User: The target is a HypC/HybG/HupF family hydrogenase formation chaperone, or possibly one domain of it: MCLAIPGKIVKIEGKTAEIDYSGEKRTANTSLIEVNKGDYVIVNAGFIMEKLNKEQAEQAIKEWENAGREDERNR

The starting design is an 86-residue minibinder: SEDEELMRQLEGILEGHLRRLRRDDPRTARQVMRLVRAVMRARPGDRERVKRKIERFRRGSSNMDGRHAAVLLRKMLDLKIDAMNQ

Computed backbone of the complex, before any changes:
């Protein structure tokens, strides 16, 4: 099961963005939608597919963190 | 070319989305297929009309695979029409 975790764009160079996932950085292709440094985005198959506003991103991150916390409690 | 390689890559990703949609949300799969046909038939003068159809679908879709398929189709439309102008 694939979780759609948002990341924050920290740098853009040409067709590539560097995206921060809580300290871990990964790259994605910017060819599909217009993005800016500081945007929260969803990546799929190596491409940036959506932008989220800050509230949407925070909610998605919280849901991801809650799923991990529930796993710890149930074990 | 870079554009041809990008088009092939996007086509492969789109097929993956369609496969999941056909399994999980066949109504959305049918909507996406109507957009695929619109992109396939598009002429340069159709670009903005077809983009508006794609964007309207994207904004109204609650299914992430559907929204991402629309994002792919928008770019594929531009690549196809840009290639026609060469």
């Amino acid at each position: 099961m694939c979780l759609a975790i948002p990341g924050k764009i920290v740098k853009i160079e040409g067709k590539t963005a560097e995206i921060d996932y809580s300290g871990e950085k990964r790259t994605a292709n910017t060819s599909l939608i217009e993005v800016n440094k500081g945007d929260y985005v969803i990546v799929n198959a190596g491409f940036i597919m959506e932008k989220l506003n800050k509230e949407q991103a925070e909610q998605a991150i919280k849901e991801w963190e809650n799923a991990g916390r529930e796993d710890e409690r149930n074990r | 070319s870079e554009d041809e390689e990008l088009m092939r890559q996007l086509e492969g990703i789109l097929e993956g989305h369609l496969r999941r949609l056909r399994r999980d949300d066949p109504r959305t799969a049918r909507q996406v297929m109507r957009l695929v046909r619109a992109v396939m038939r598009a002429r340069p003068g159709d670009r903005e009309r077809v983009k508006r159809k794609i964007e309207r679908f994207r904004r109204g879709s609650s299914n992430m695979d559907g929204r991402h398929a629309a994002v792919l189709l928008r770019k594929m439309l531009d690549l196809k029409i840009d290639a026609m102008n060469q």

Where do they meet?

Expert: The site spans target strand residues, including F47, M49 and E50, and loop residues such as A4, L32 and A45. From binder helix 1, L6, Q9, L10 and I13 gather around target F47, while E2 forms a salt bridge with target K15. From binder helix 4, M64 touches target A4, R67 and H68 engage E50, H68 and L72 meet M49, and V71 and K75 lie against L32. All structures and affinities here are predictions, with no experimental measurements behind them.

User: Every mutation is in the binder, and each mutant is compared with the incumbent, the best design so far. What happens with L6->R and L10->A?

Expert: Predicted affinity is much lower. Both helix 1 leucines cover target F47, and L10 also reaches L32. The mutant cannot be placed reliably, plausibly because a charged arginine and a tiny alanine make poor cover for that nonpolar surface.

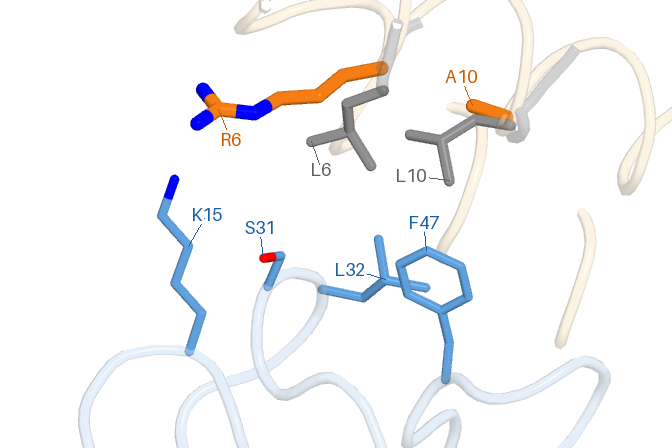
L6->R and L10->A overlaid on the incumbent's pose near target K15, S31, L32 and F47, with old side chains gray, new ones orange and target residues blue. These views use one predicted model apiece and draw its polar contacts as dashes; the text counts only contacts that most of the models share.

User: What about L10->I with R67->H?

Expert: This pair has far lower predicted affinity and no dependable binding geometry. Isoleucine keeps position 10 nonpolar but changes its shape beside target L32 and F47. Histidine, shorter than arginine and mostly neutral, is unlikely to preserve the salt bridge to target E50. Either could be responsible.

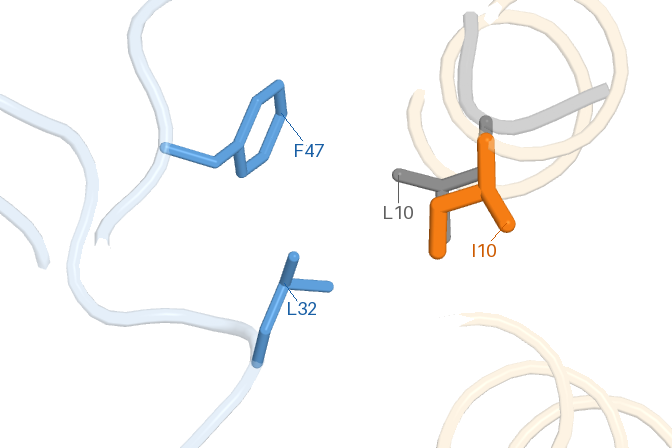
L10->I beside target L32 and F47.

User: And Q9->I with R67->Y?

Expert: Predicted affinity falls steeply, and the placement is uncertain. Isoleucine might seem a reasonable substitute for Q9 against target F47, but tyrosine has no positive charge to offer E50. Their effects cannot be separated.

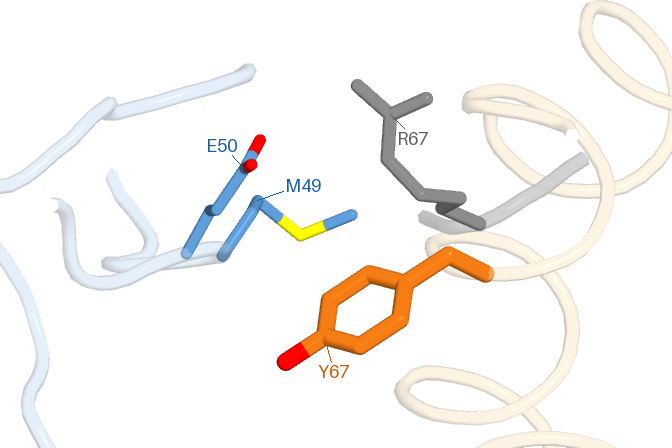
R67->Y near target M49 and E50.

User: How does a mutant with E2->Q, R67->E, V71->H and L72->Y fare?

Expert: It comes out far lower in predicted affinity, with its pose unresolved. The mutations remove the charges that pair with target K15 and E50, putting an acid by the latter. Bulkier, more polar rings also replace the aliphatic side chains against target L32 and M49.

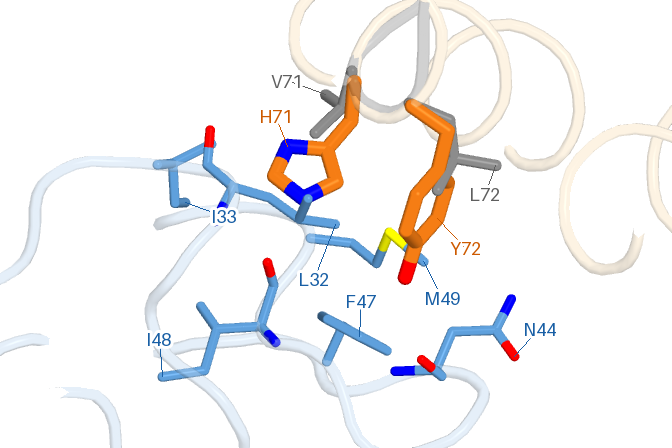
V71->H and L72->Y overlaid on the incumbent's pose among target L32, I33, N44, F47 and M49.

User: What do L6->F and M64->R do?

Expert: They give lower predicted affinity. F6 keeps the contact with target F47 and adds S31, while R64 leaves target A4 for I42 and a salt bridge with E50. Elsewhere, binder E2 loses its bridge to K15 and L10 loses F47. The new contacts may come at the cost of how helix 1 sits.

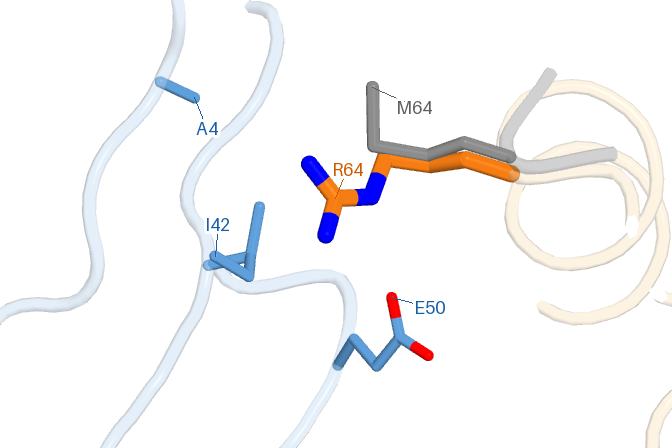
M64->R with target A4, I42 and E50.

User: Suppose the mutations are I13->V, M64->E, R67->E and H68->W.

Expert: Predicted affinity is then much lower, and no trustworthy complex emerges. Valine shortens the side chain touching target A45 and F47. The glutamates, replacing contacts with target A4 and E50, could repel E50, and tryptophan may be too large to reproduce the hydrogen bond H68 makes to it.

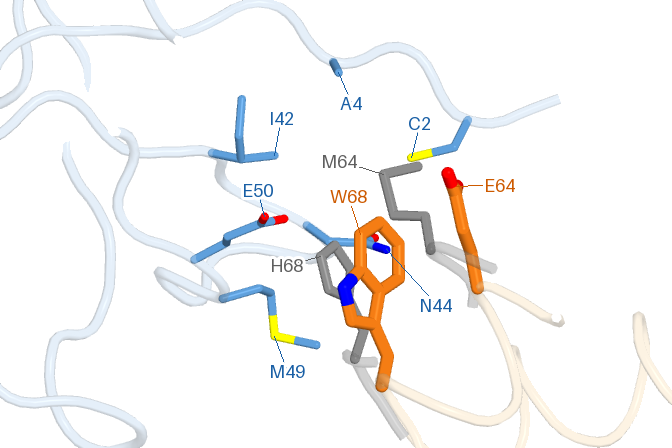
H68->W and M64->E around target A4, I42, N44, M49 and E50.

User: What about E2->D with R67->H?

Expert: The result is far lower predicted affinity, without a reliable pose. Aspartate retains the charge that pairs with target K15, though with less reach. Histidine again replaces the arginine that bridges to E50, a recurring suspect that these combinations do not isolate.

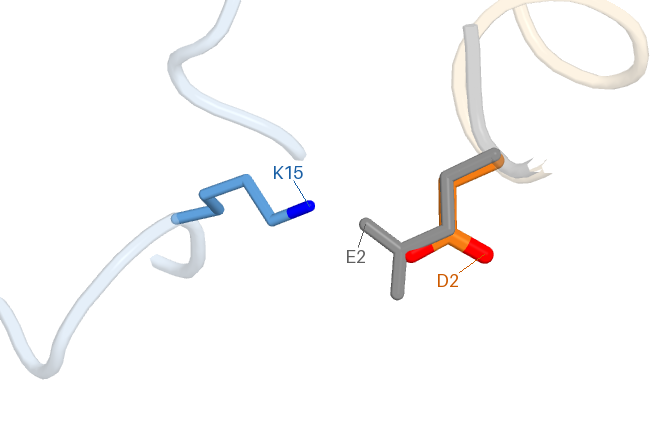
E2->D near target K15.

User: And I13->W alone?

Expert: That single mutation makes predicted affinity much lower. I13 nestles against target A45 and F47, whereas the tryptophan mutant has no well-defined position on the target. The likely reading is that this spot cannot accommodate a large ring, however hydrophobic.

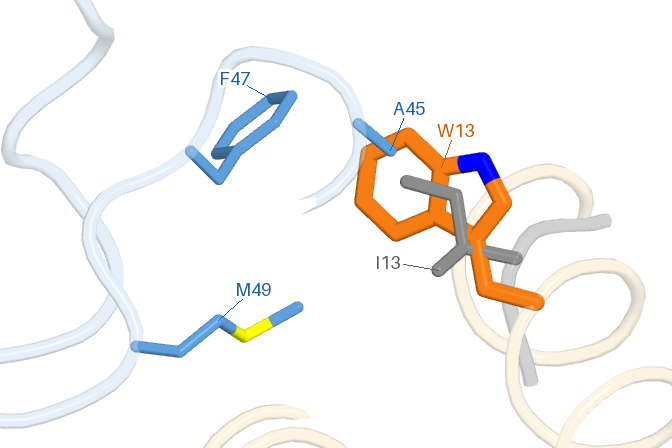
I13->W beside target A45, F47 and M49.

User: What does L72->I do?

Expert: Predicted affinity is higher, and this mutant becomes the incumbent. Both side chains rest against target M49 from helix 4. Isoleucine branches closer to the backbone and may fit the methionine better, but the unchanged contact does not explain the gain.

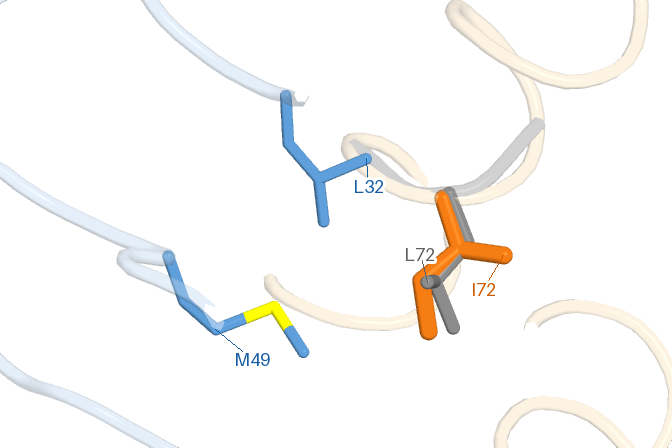
L72->I near target L32 and M49.

User: With I72 in place, what about E2->Q, I13->K, R67->K and H68->Q?

Expert: Predicted affinity drops far below the incumbent's, and the pose is in doubt. E2 only grazes target K15 in the incumbent, so it probably matters least. Lysine at 13 brings charge to nonpolar target A45 and F47. K67 and Q68 remain polar but may not match the geometry of R67's bridge to E50 or H68's hydrogen bonds to N44 and E50.

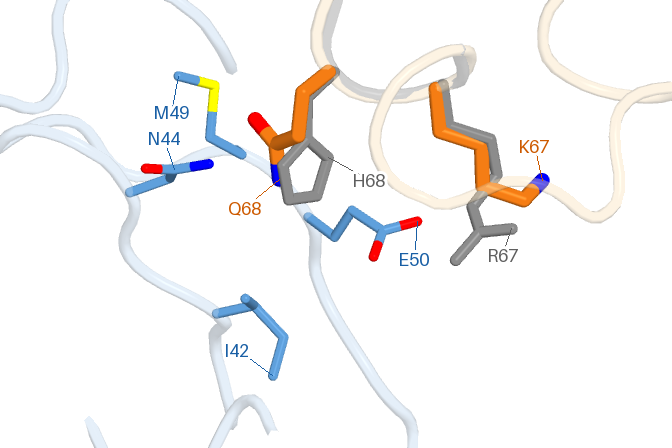
H68->Q and R67->K overlaid on the incumbent's pose near target I42, N44, M49 and E50.

User: How about I13->A with R67->E?

Expert: Much lower predicted affinity follows, with no settled placement. Alanine would leave space where I13 meets target A45 and F47, and glutamate would turn the attraction to target E50 into repulsion.

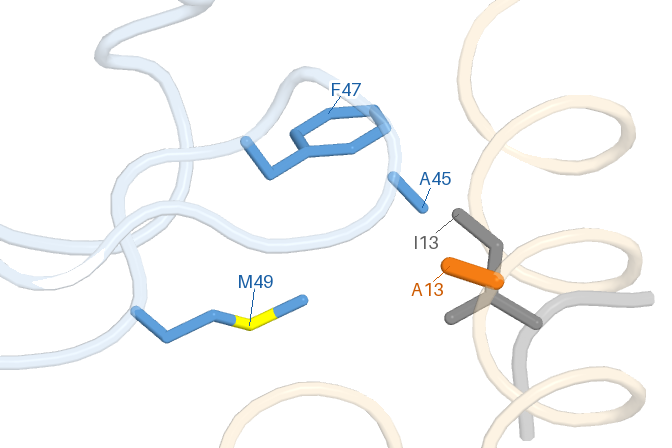
I13->A beside target A45, F47 and M49.

User: And R67->N by itself?

Expert: Predicted affinity is far lower. The incumbent has a salt bridge to target E50, while the mutant, with a short, neutral asparagine, yields no credible complex. This isolates position 67 and suggests that losing arginine could be enough to account for the earlier mutants that replace it.

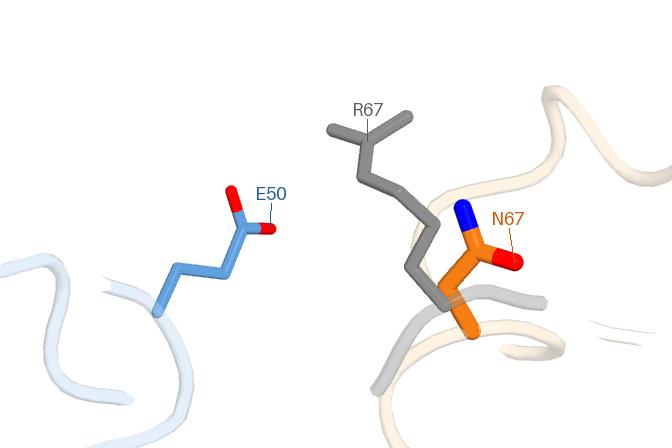
R67->N near target E50.

User: What comes of L6->W, I13->T, H68->N and I72->A?

Expert: Together they bring predicted affinity much lower and leave the pose undetermined. Tryptophan adds bulk by target F47, threonine adds polarity by A45, and alanine withdraws from M49. Asparagine can hydrogen-bond but may not reach both N44 and E50 as H68 does. No single cause stands out.

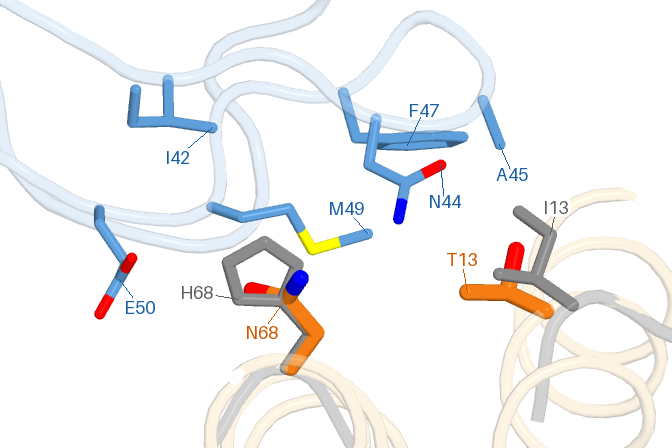
H68->N and I13->T overlaid on the incumbent's pose among target I42, N44, A45, F47, M49 and E50.

User: What about L10->I with R67->E?

Expert: For this mutant, predicted affinity is far lower and the binding geometry unreliable. Reversing the charge opposite target E50 could suffice. Whether isoleucine can take over L10's contacts with target L32 and F47 stays open, since both mutants carrying it also lose R67.

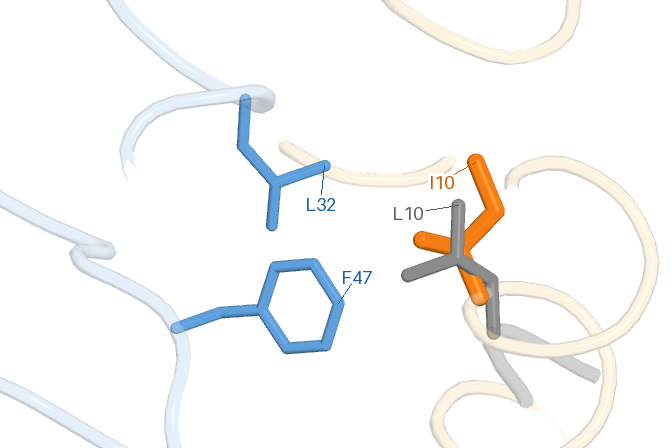
L10->I next to target L32 and F47.

User: How do Q9->E, H17->F, G60->S and V71->I fare?

Expert: Predicted affinity is higher, so all four pass into the new incumbent. On helix 1, H17 only brushes target N44 and M49, whereas F17 settles against both and A45. On helix 4, I71 keeps valine's contact with target L32 and extends to I33 and M49. E9 touches F47 as Q9 does, and position 60, on helix 3, has no lasting target contact either way. Fuller nonpolar packing is a plausible explanation, though no mutation is isolated.

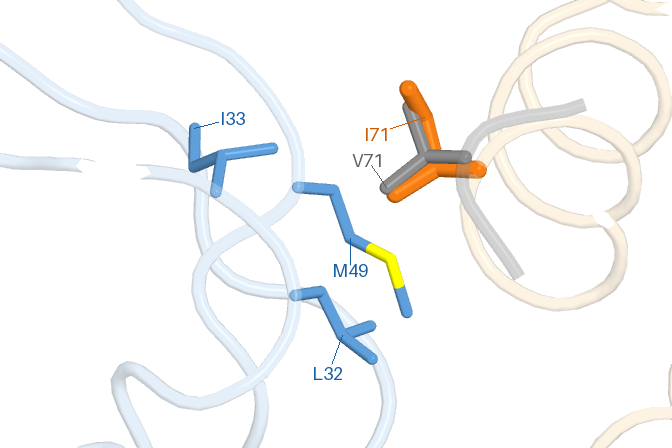
V71->I with target L32, I33 and M49.

User: From there, what about L6->N, E9->N, D65->L and R67->K?

Expert: Predicted affinity ends up much lower, with no convincing pose. Short, polar asparagines replace side chains lying against target F47, while D65 has only a glancing contact with N44 to lose. Lysine keeps the charge facing E50 but lacks arginine's broad hydrogen-bonding head, although this combination cannot establish that lysine alone is harmful.

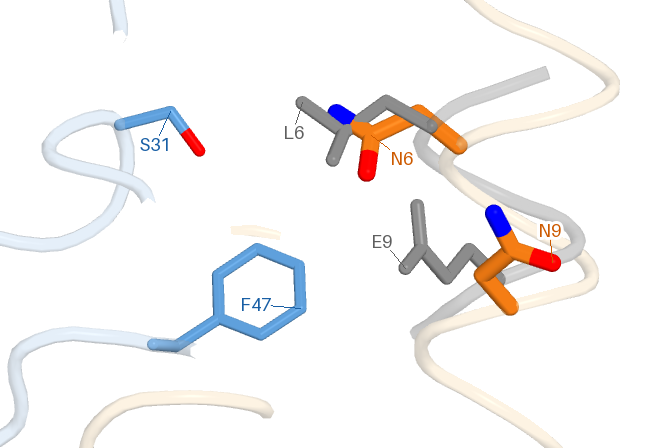
L6->N and E9->N near target S31 and F47.

User: And E2->Y, F17->Q, D65->H and I71->F?

Expert: Here predicted affinity is far lower, and the mutant cannot be positioned with confidence even though R67 remains. Tyrosine cannot keep the salt bridge this incumbent makes to target K15, and glutamine gives up the ring against N44, A45 and M49. Phenylalanine may crowd target L32 and I33. Histidine replaces only a marginal contact with N44.

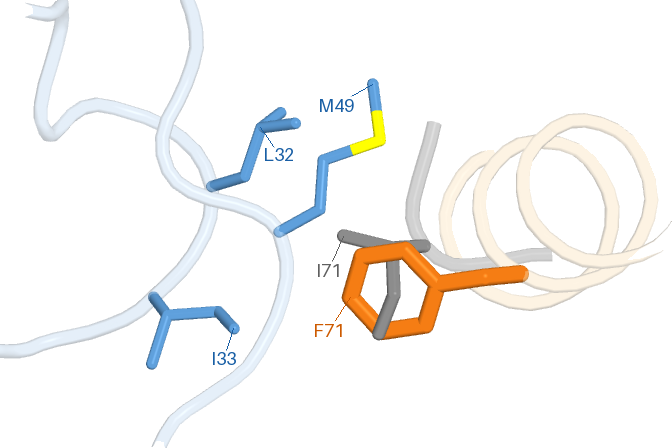
I71->F beside target L32, I33 and M49.

User: What happens with M40->E and D65->Y?

Expert: They yield higher predicted affinity, and both are kept. Position 40, on helix 2, has no persistent target contact before or after. Y65, on helix 4, only skims target N44, as D65 does, and binder I71 loses its touch on M49. The contacts do not account for this improvement.

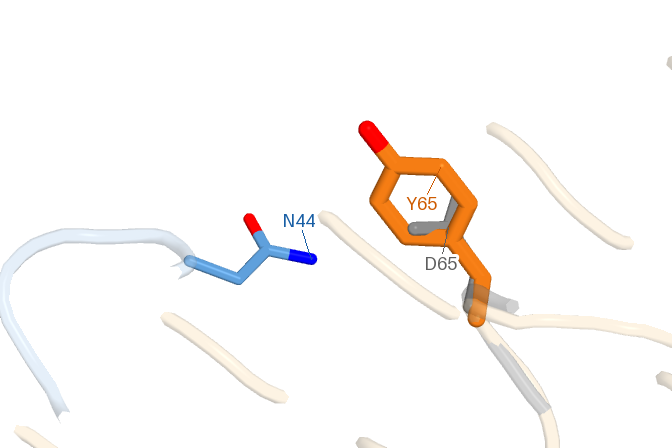
D65->Y near target N44.

User: Which design is best overall?

Expert: That last mutant, whose predicted affinity is far higher than the starting design's and whose interface is modelled with confidence. It carries Q9->E, H17->F, M40->E, G60->S, D65->Y, V71->I and L72->I.

Its sequence is: SEDEELMRELEGILEGFLRRLRRDDPRTARQVMRLVRAVERARPGDRERVKRKIERFRRSSSNMYGRHAAIILRKMLDLKIDAMNQ

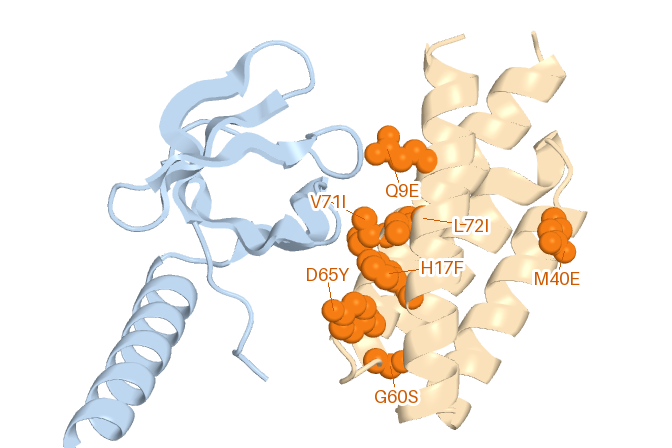
The final complex, with the target pale blue, the binder pale orange and side chains that differ from the start as orange spheres.

User: So what does this target want from a binder?

Expert: The predictions favor close nonpolar packing from two helices, alongside polar contacts to target E50. On helix 1, L6, L10 and I13 supply medium aliphatic side chains around target F47, with E9 beside them and an aromatic F17 against N44, A45 and M49. On helix 4, they favor I71 against target L32 and I33, and I72 against M49. Binder K75 also lies against L32, and R74 hydrogen-bonds to its backbone, though neither is varied.

At target E50, the predictions favor a long, positive arginine at binder position 67 and a histidine at 68 that also hydrogen-bonds to N44. Every mutant replacing R67 has far lower predicted affinity, including those with lysine.

The clearest things to avoid, each shown by a single mutation, are a short neutral residue at 67 and a bulky ring at 13. Combined mutations also argue, less firmly, against acids facing E50, against small or polar replacements for the aliphatic residues around F47, and against large rings at 6, 68, 71 and 72.